# Reading an Antibody Interface with Thioredoxin

Our target is thioredoxin, a small redox protein, here from a dipteran insect. The site takes in its active-site cysteines and the neighbouring loops and helices, and our binder is an antibody Fv.

Target sequence: MVYTVTSKSDFDQQLENAGDKLVVVDFFATWCGPCKMIAPRLQELSNEYADKIVVIKVDVDECEDVAMEYNISSMPTFLFIKKKQELEKFAGANAEKLLATIQKHA

Starting design: VH: EVQLVQSGAEVKKPGSSVKVSCKASGGNFRNDLISWVRQAPGQGLEWMGGIFVIFGSANYAQKFQGRVTITADESTSTAYMELSSLRSEDTAVYYCARSTNDDFQNLDSWGQGTLVTVSS VL: NFMLTQPHSVSESPGKTVTISCTRSSGSIRRSNVYWYQQRPGSAPTTVIYRNDKRPSGVPDRFSGSIDSSSNSASLTISGLKTEDEADYYCQSFDFKAAAFVFGGGTKLTVL

This is the structural model for those sequences.
């Protein structure tokens, strides 16, 4: 299940609700072509790993404070969090790396 | 490696329009952001706009909104920039530049430039 | 919308080190990555630094990039300066709200 957060407090609530699952954060913008391109693959992975991961999306134009907190400087950026601790962060619409990073930490 | 080849130099009269082409080869054009950047004589680089080819959606610098149209033709791997209502201050070298989907902010390949001269 | 300000020109002797600044007018310099381009006369720009401090293949390691939050600026540093480094240099960033590229005004580097 892929969920788009509406605020920093919503983002923090999703991290809390994830428990021990890996949280995969997709920082995107609605005008961003590569962000749109990788979205179907992210949905597939969300379904495939539903018992191990939680996928959330952050629109950087709507949630600037979250983007600033995690030093997001390009898009798409994927952030990997477990128990509120950042494990890994990378930019670019790289589906192979997205899968490998999920497998590594999930 | 991507190569970008632009159409040749043009001489235009004030009030007319110009359409510059930018043909890409060696990459995956569908996945590219193609930007147009101009440089007036002795001046710096000025971004005019760009198009995410896969979605056909263009963004324009506010200065050029209403005068510039950027399009792409996937079947020919060619992007186009059309600038209307030309004035003498539009005399410049016009570049196309490409960004890939892994770092759209990086203009990592540039065309050779197209000189557009606007004079009466 | 923000602007990126560069010195108009800098000069230095061969073998020395030069630093070209790029100051962001509003919002943090860390909000978007900074890229640096070299442009020799009559040629298209080429990337010498991407994502703040990384070099493309073929760019000598005497070129380096850095970010300074306290001055809200990026810097391109060229050590061991060579006459072939004489060119115009542009910094570039991205304005996410405007969905627009932003270039600095450019710096002419003269090697004397």

Nothing here is measured in a laboratory: structures and binding effects alike are computational predictions. Numbering runs sequentially along each chain. Antibody residues are labelled heavy or light, and all others belong to the target.

At the start, heavy CDR2 covers the stretch from Cys32 to Met37, both CDR3 loops meet Trp31, and light CDR1 reaches Ser73. Each trial edits the best design so far, which we call the reference.

## Trial 1

We begin with proline in place of light Asn33, which rests against Ser73 and hydrogen-bonds with it, including backbone to backbone. There is reason to expect that this edit weakens binding. The variant has no reliable pose, but proline lacks an amide hydrogen and may disrupt that backbone pairing.

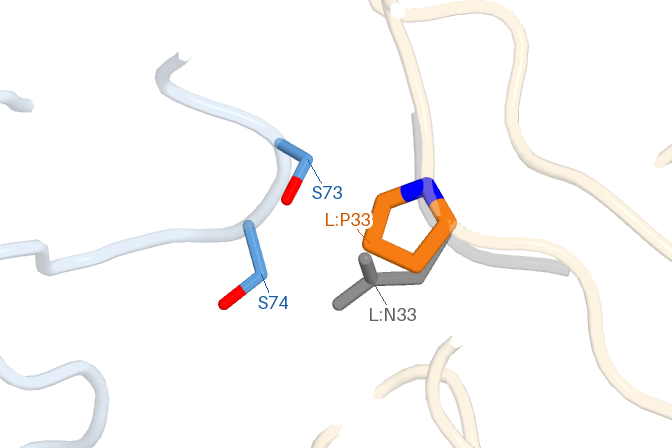
Proline (orange) in place of light Asn33 (gray), laid onto the reference pose beside target Ser73 and Ser74 (blue). Throughout, dashed lines are the polar contacts of just the one model drawn; the text follows the consensus of the predictions, so the two can differ.

## Trial 2

Next comes proline in place of heavy Asn101, a CDR3 residue that only grazes Pro34, Met37, Gly92 and Ala93. The result: predicted binding improves greatly, and this becomes our reference. The proline lies against Pro34 and Met37 and makes a backbone hydrogen bond with Ala93. Its ring probably suits this nonpolar patch while steadying the loop.

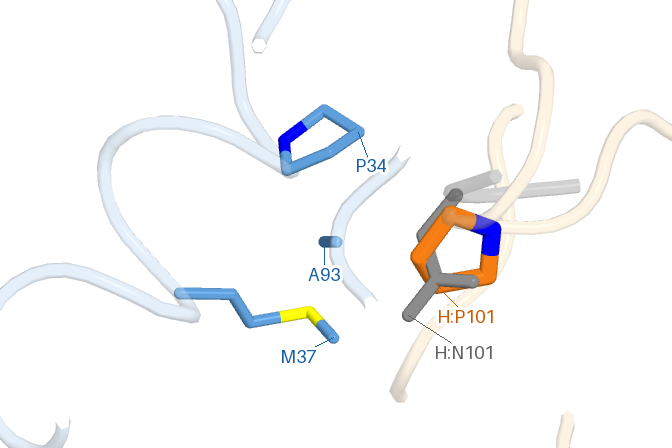
Proline in place of heavy Asn101, with target Pro34, Met37 and Ala93.

## Trial 3

Now consider arginine in place of heavy Asp103, which brushes Ser74. What this does, basically, is sharply reduce predicted binding. No dependable pose emerges. So faint a contact hardly explains the loss, though the added bulk or reversed charge could disturb the loop.

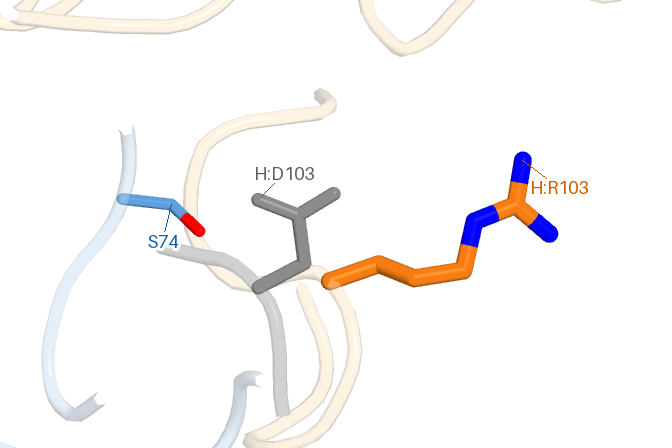
Arginine in place of heavy Asp103, with target Ser74.

## Trial 4

We return to proline in place of light Asn33, still bonded to Ser73, now with heavy Pro101 present. As a variant of the reference, it is predicted to be a much weaker binder. Again the pose is uncertain, and again broken backbone pairing is a plausible cause.

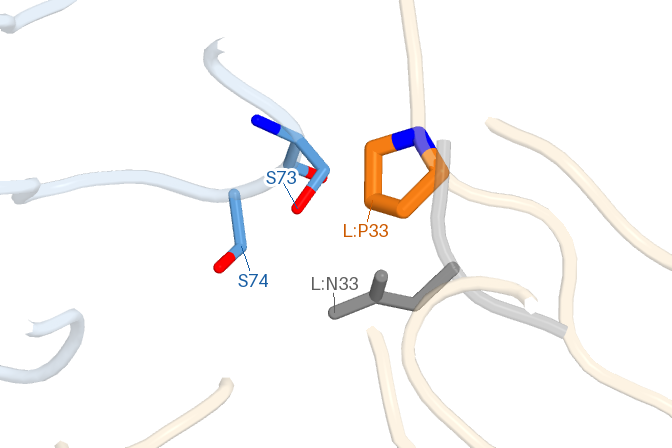
Proline in place of light Asn33, with target Ser73 and Ser74.

## Trial 5

In light CDR3, we have glutamate in place of light Lys97, which forms a salt bridge with Glu64. Of the two designs, the better predicted binder is the reference. The glutamate finds no lasting contact, presumably because like charges now face each other.

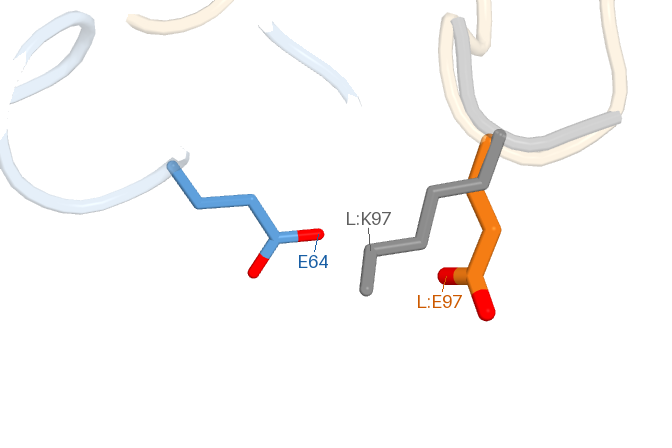
Glutamate in place of light Lys97, with target Glu64.

## Trial 6

Two edits come together: isoleucine in place of heavy Phe52, which covers Gly33 and Pro34, and methionine in place of heavy Phe104, which meets Trp31, Pro34 and Met75. There is reason to expect far weaker binding. The variant cannot be placed with confidence. Both replacements are hydrophobic, so aromatic shape may matter, though we cannot say at which position.

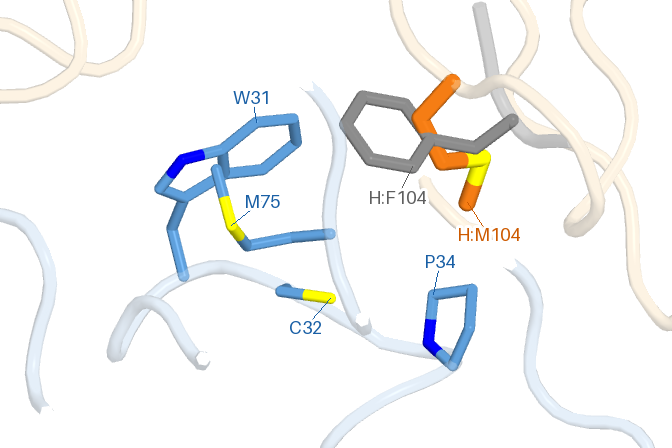
Methionine in place of heavy Phe104, with target Trp31, Cys32, Pro34 and Met75.

## Trial 7

Take glycine in place of heavy Pro101, which contacts Pro34 and Met37 and pairs with the Ala93 backbone. The result: computed binding deteriorates steeply. We get no trustworthy pose, but glycine probably gives up both nonpolar contact and loop stiffness.

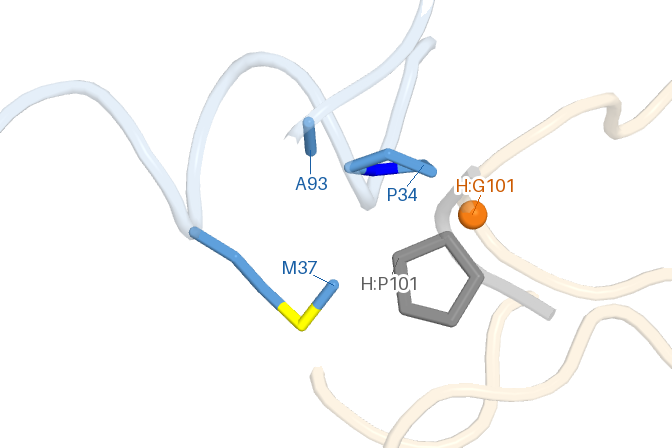
Glycine in place of heavy Pro101, with target Pro34, Met37 and Ala93.

## Trial 8

Here is glutamine in place of light Arg31, which skims Glu64, Ala67, Met68, Ile72 and Ser73. What this does, basically, is leave predicted binding about as it was, so the reference stays. Glutamine still brushes the last three, and heavy Gln105 settles against Ser74. The positive charge seems dispensable in this setting.

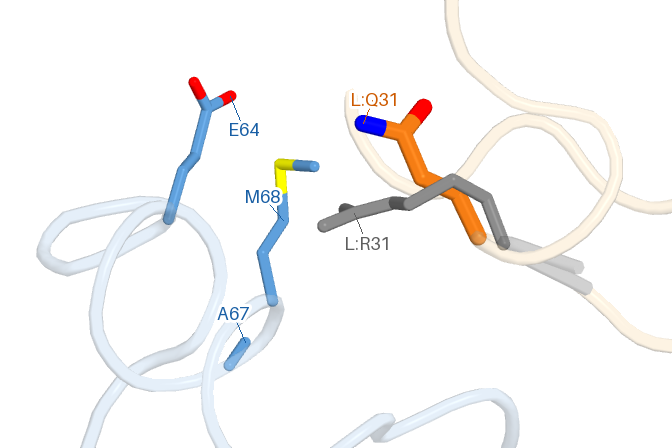
Glutamine in place of light Arg31, with target Glu64, Ala67 and Met68.

## Trial 9

We pair glutamine in place of heavy Asn31, which leans on Met37, with threonine in place of light Asn33, the partner of Ser73. This variant is predicted to be about as effective a binder as the reference, which we keep.

Glutamine preserves the Met37 contact, while threonine retains only the backbone bond. Elsewhere, heavy Phe52 gains contact with Trp31 and light Phe96 with Ser74, perhaps compensating.

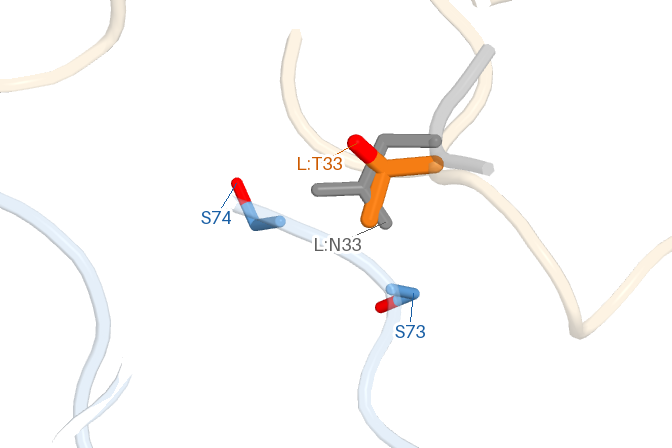
Threonine in place of light Asn33, with target Ser73 and Ser74.

## Trial 10

What about aspartate in place of light Asn33, with its packing and hydrogen bonds at Ser73? Of the two designs, the better predicted binder is the variant, and we carry it forward. Aspartate keeps the same contacts, so they do not explain the gain. Its negative charge may strengthen an existing hydrogen bond.

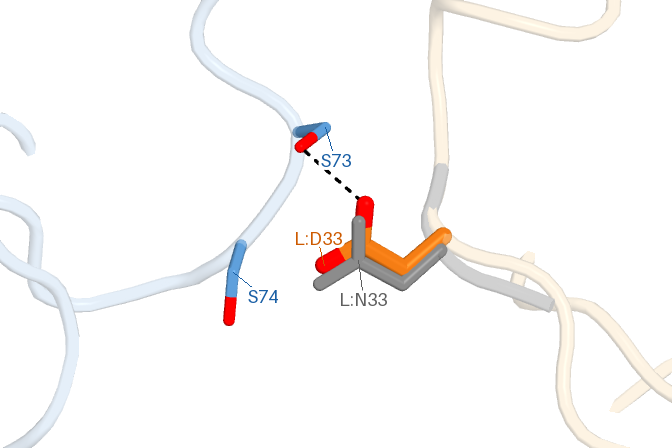
Aspartate in place of light Asn33, with target Ser73 and Ser74.

## Trial 11

Next are lysine in place of heavy Asp102, which grazes the stretch from Ala91 to Asn94, and glutamine in place of light Arg51, which grazes Ser74, Ala91 and Gly92. There is reason to expect that the pair makes binding much weaker. Lysine keeps the same faint contacts, and glutamine has no stable ones. These small shifts leave the large loss unexplained, and either edit could be responsible.

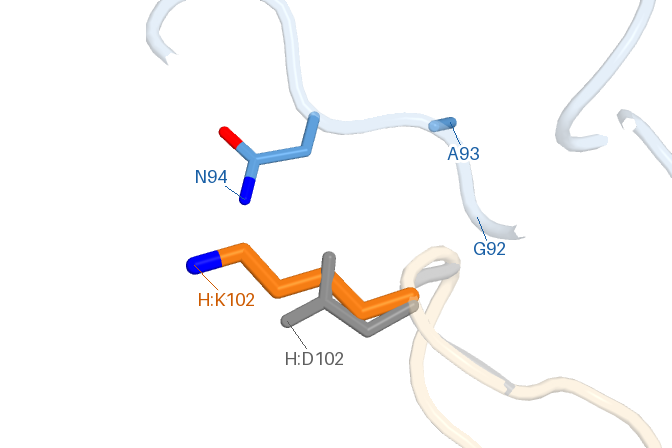
Lysine in place of heavy Asp102, with target Gly92, Ala93 and Asn94.

## Trial 12

Now we have serine in place of heavy Gln105, which brushes Ser73 and Ser74, and glycine in place of light Arg31, which in this reference lies on Met68 and hydrogen-bonds to the Ile72 backbone. The result: modelled binding deteriorates.

Serine loses steady contact and glycine merely skims Ile72 and Ser73, although light Phe96 picks up Ser74. Losing the reach of either long side chain may be the cost.

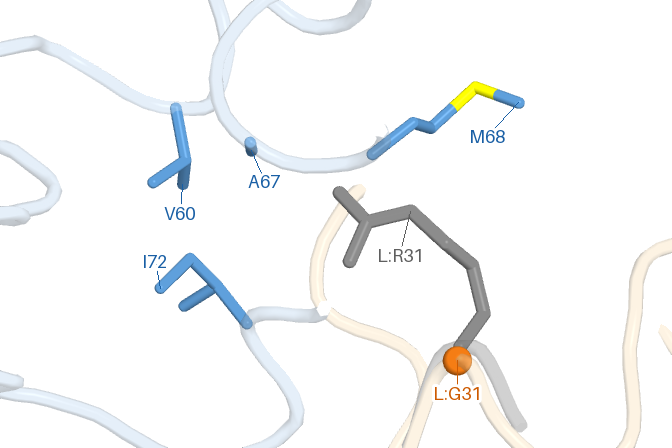
Glycine in place of light Arg31, with target Val60, Ala67, Met68 and Ile72.

## Trial 13

Consider glutamate in place of heavy Asp102, which sits loosely along Ala91 to Asn94. Basically, this leaves predicted binding about where it was, and the reference stands. Glutamate only brushes Ala91, Gly92 and Ala93, so a longer acid apparently finds nothing more to hold.

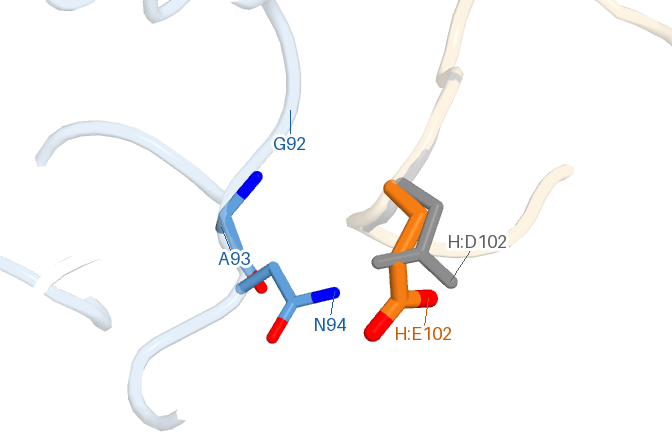
Glutamate in place of heavy Asp102, with target Gly92, Ala93 and Asn94.

## Trial 14

Here leucine in place of heavy Asp102, that same loosely engaged acid, accompanies proline in place of light Ala99, which rests on Trp31. This variant is predicted to be a stronger binder, and both edits enter the reference.

Leucine packs against Asn94, and proline keeps the Trp31 contact. Closer packing, a stiffer light CDR3, or both could account for the gain.

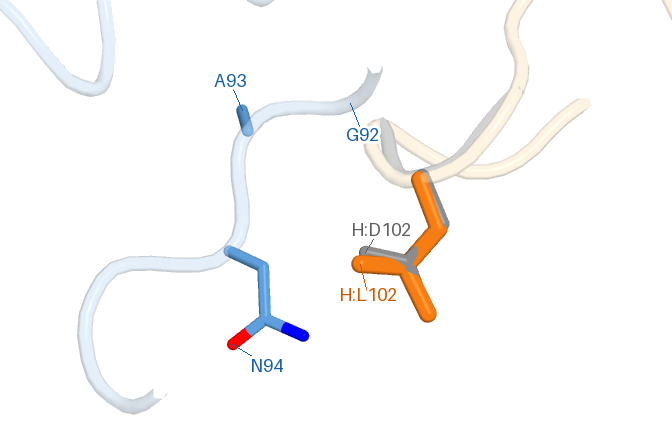
Leucine in place of heavy Asp102, with target Gly92, Ala93 and Asn94.

## Trial 15

We combine serine in place of heavy Phe55, which spans Gly33, Lys36 and Met37, with valine in place of heavy Pro101, which engages Pro34, Met37 and Ala93. Of the two designs, the reference is expected to bind better.

Valine keeps proline's contacts, backbone bond included, and adds packing with Ala93, whereas serine scarcely reaches Lys36. Heavy Ile54 gains contact with Gly33, and heavy Asn31 loses Met37. The missing aromatic ring is a likely cause, but the edits are not separated.

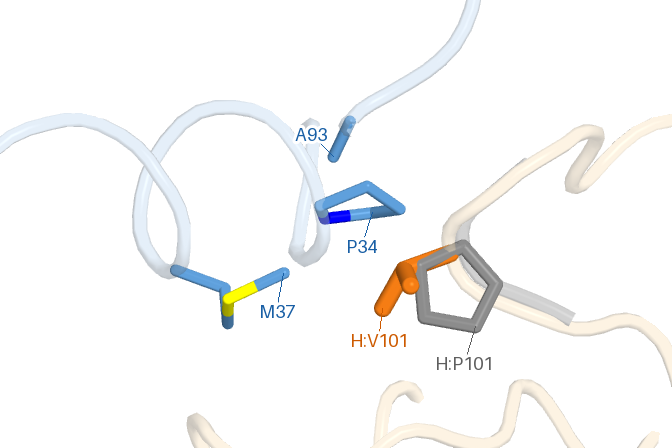
Valine in place of heavy Pro101, with target Pro34, Met37 and Ala93.

## Trial 16

Take proline in place of light Asp33, which holds Ser73 through packing and hydrogen bonds. There is reason to expect far weaker binding. Proline touches Ser73 and Ser74, but the hydrogen bonds are gone.

Trp31 also changes partners, leaving heavy Phe104 and light Phe96 for heavy Leu33, heavy Trp47 and heavy Ser57. This suggests that the Ser73 pairing helps position the whole antibody.

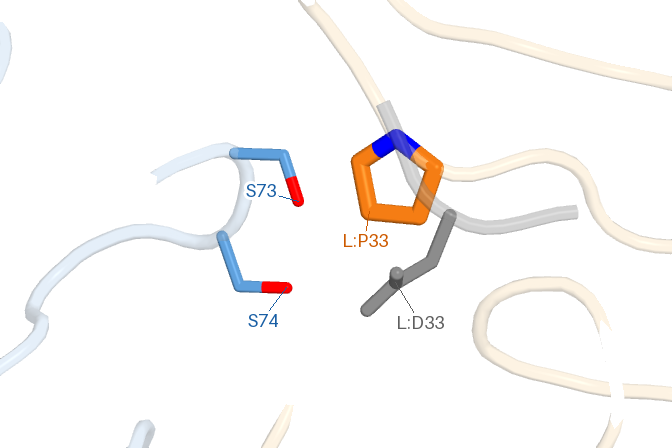
Proline in place of light Asp33, with target Ser73 and Ser74.

## Trial 17

Now comes phenylalanine in place of heavy Leu102, which lies against Asn94. The result: predicted binding holds roughly steady, and leucine stays. The ring contacts Ala93 as well as Asn94, so there seems to be room for extra bulk but little reward.

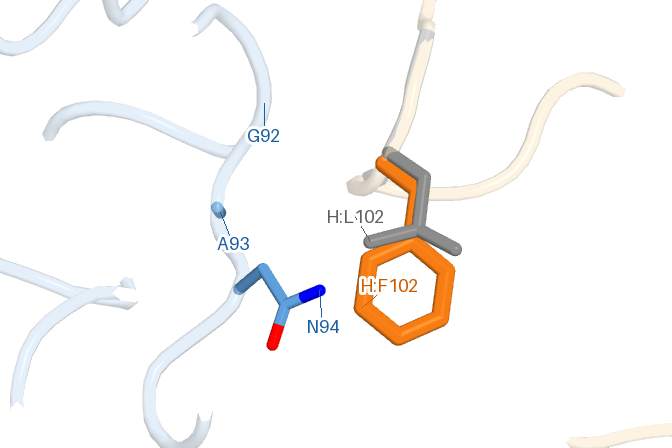
Phenylalanine in place of heavy Leu102, with target Gly92, Ala93 and Asn94.

## What thioredoxin asks of a binder

The best design overall comes from trial 14 and carries heavy Pro101, heavy Leu102, light Asp33 and light Pro99. It is predicted to bind far better than the start, with a confidently modelled interface.

Final design: VH: EVQLVQSGAEVKKPGSSVKVSCKASGGNFRNDLISWVRQAPGQGLEWMGGIFVIFGSANYAQKFQGRVTITADESTSTAYMELSSLRSEDTAVYYCARSTPLDFQNLDSWGQGTLVTVSS VL: NFMLTQPHSVSESPGKTVTISCTRSSGSIRRSDVYWYQQRPGSAPTTVIYRNDKRPSGVPDRFSGSIDSSSNSASLTISGLKTEDEADYYCQSFDFKAPAFVFGGGTKLTVL

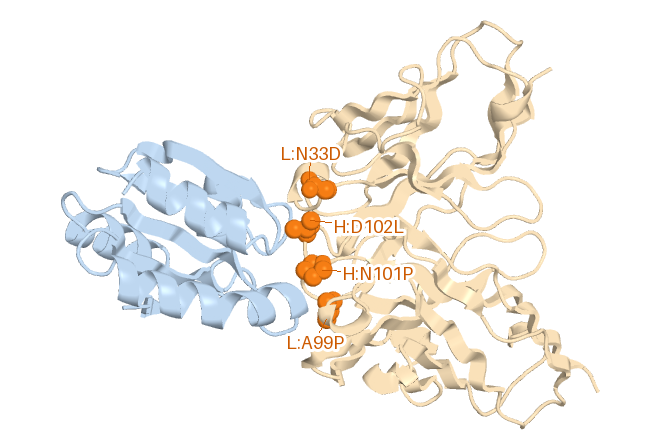
The whole final complex, with the target pale blue, the binder pale orange and side chains that differ from the start as orange spheres.

The predictions favor backbone pairing with Ala93 and Ser73. For the first, they prefer proline at heavy 101, where it also covers Pro34 and Met37. For the second, they prefer aspartate at light 33.

They also favor keeping the aromatic cover: heavy Phe52 and heavy Phe55 along the stretch from Trp31 to Met37, and heavy Phe104, light Phe94 and light Phe96 around Trp31. That advice rests on contacts and paired edits. Light Lys97 supplies a positive partner for Glu64, and heavy Leu102 and light Pro99 help as a pair. There is some latitude, with phenylalanine tolerated at heavy 102 and, in an earlier reference, glutamine at light 31.

The predictions disfavor proline at light 33, glycine at heavy 101, and the charge reversals tried at heavy 103 and light 97. They also count against lysine at heavy 102 combined with glutamine at light 51, and against shortening heavy Gln105 and light Arg31 together.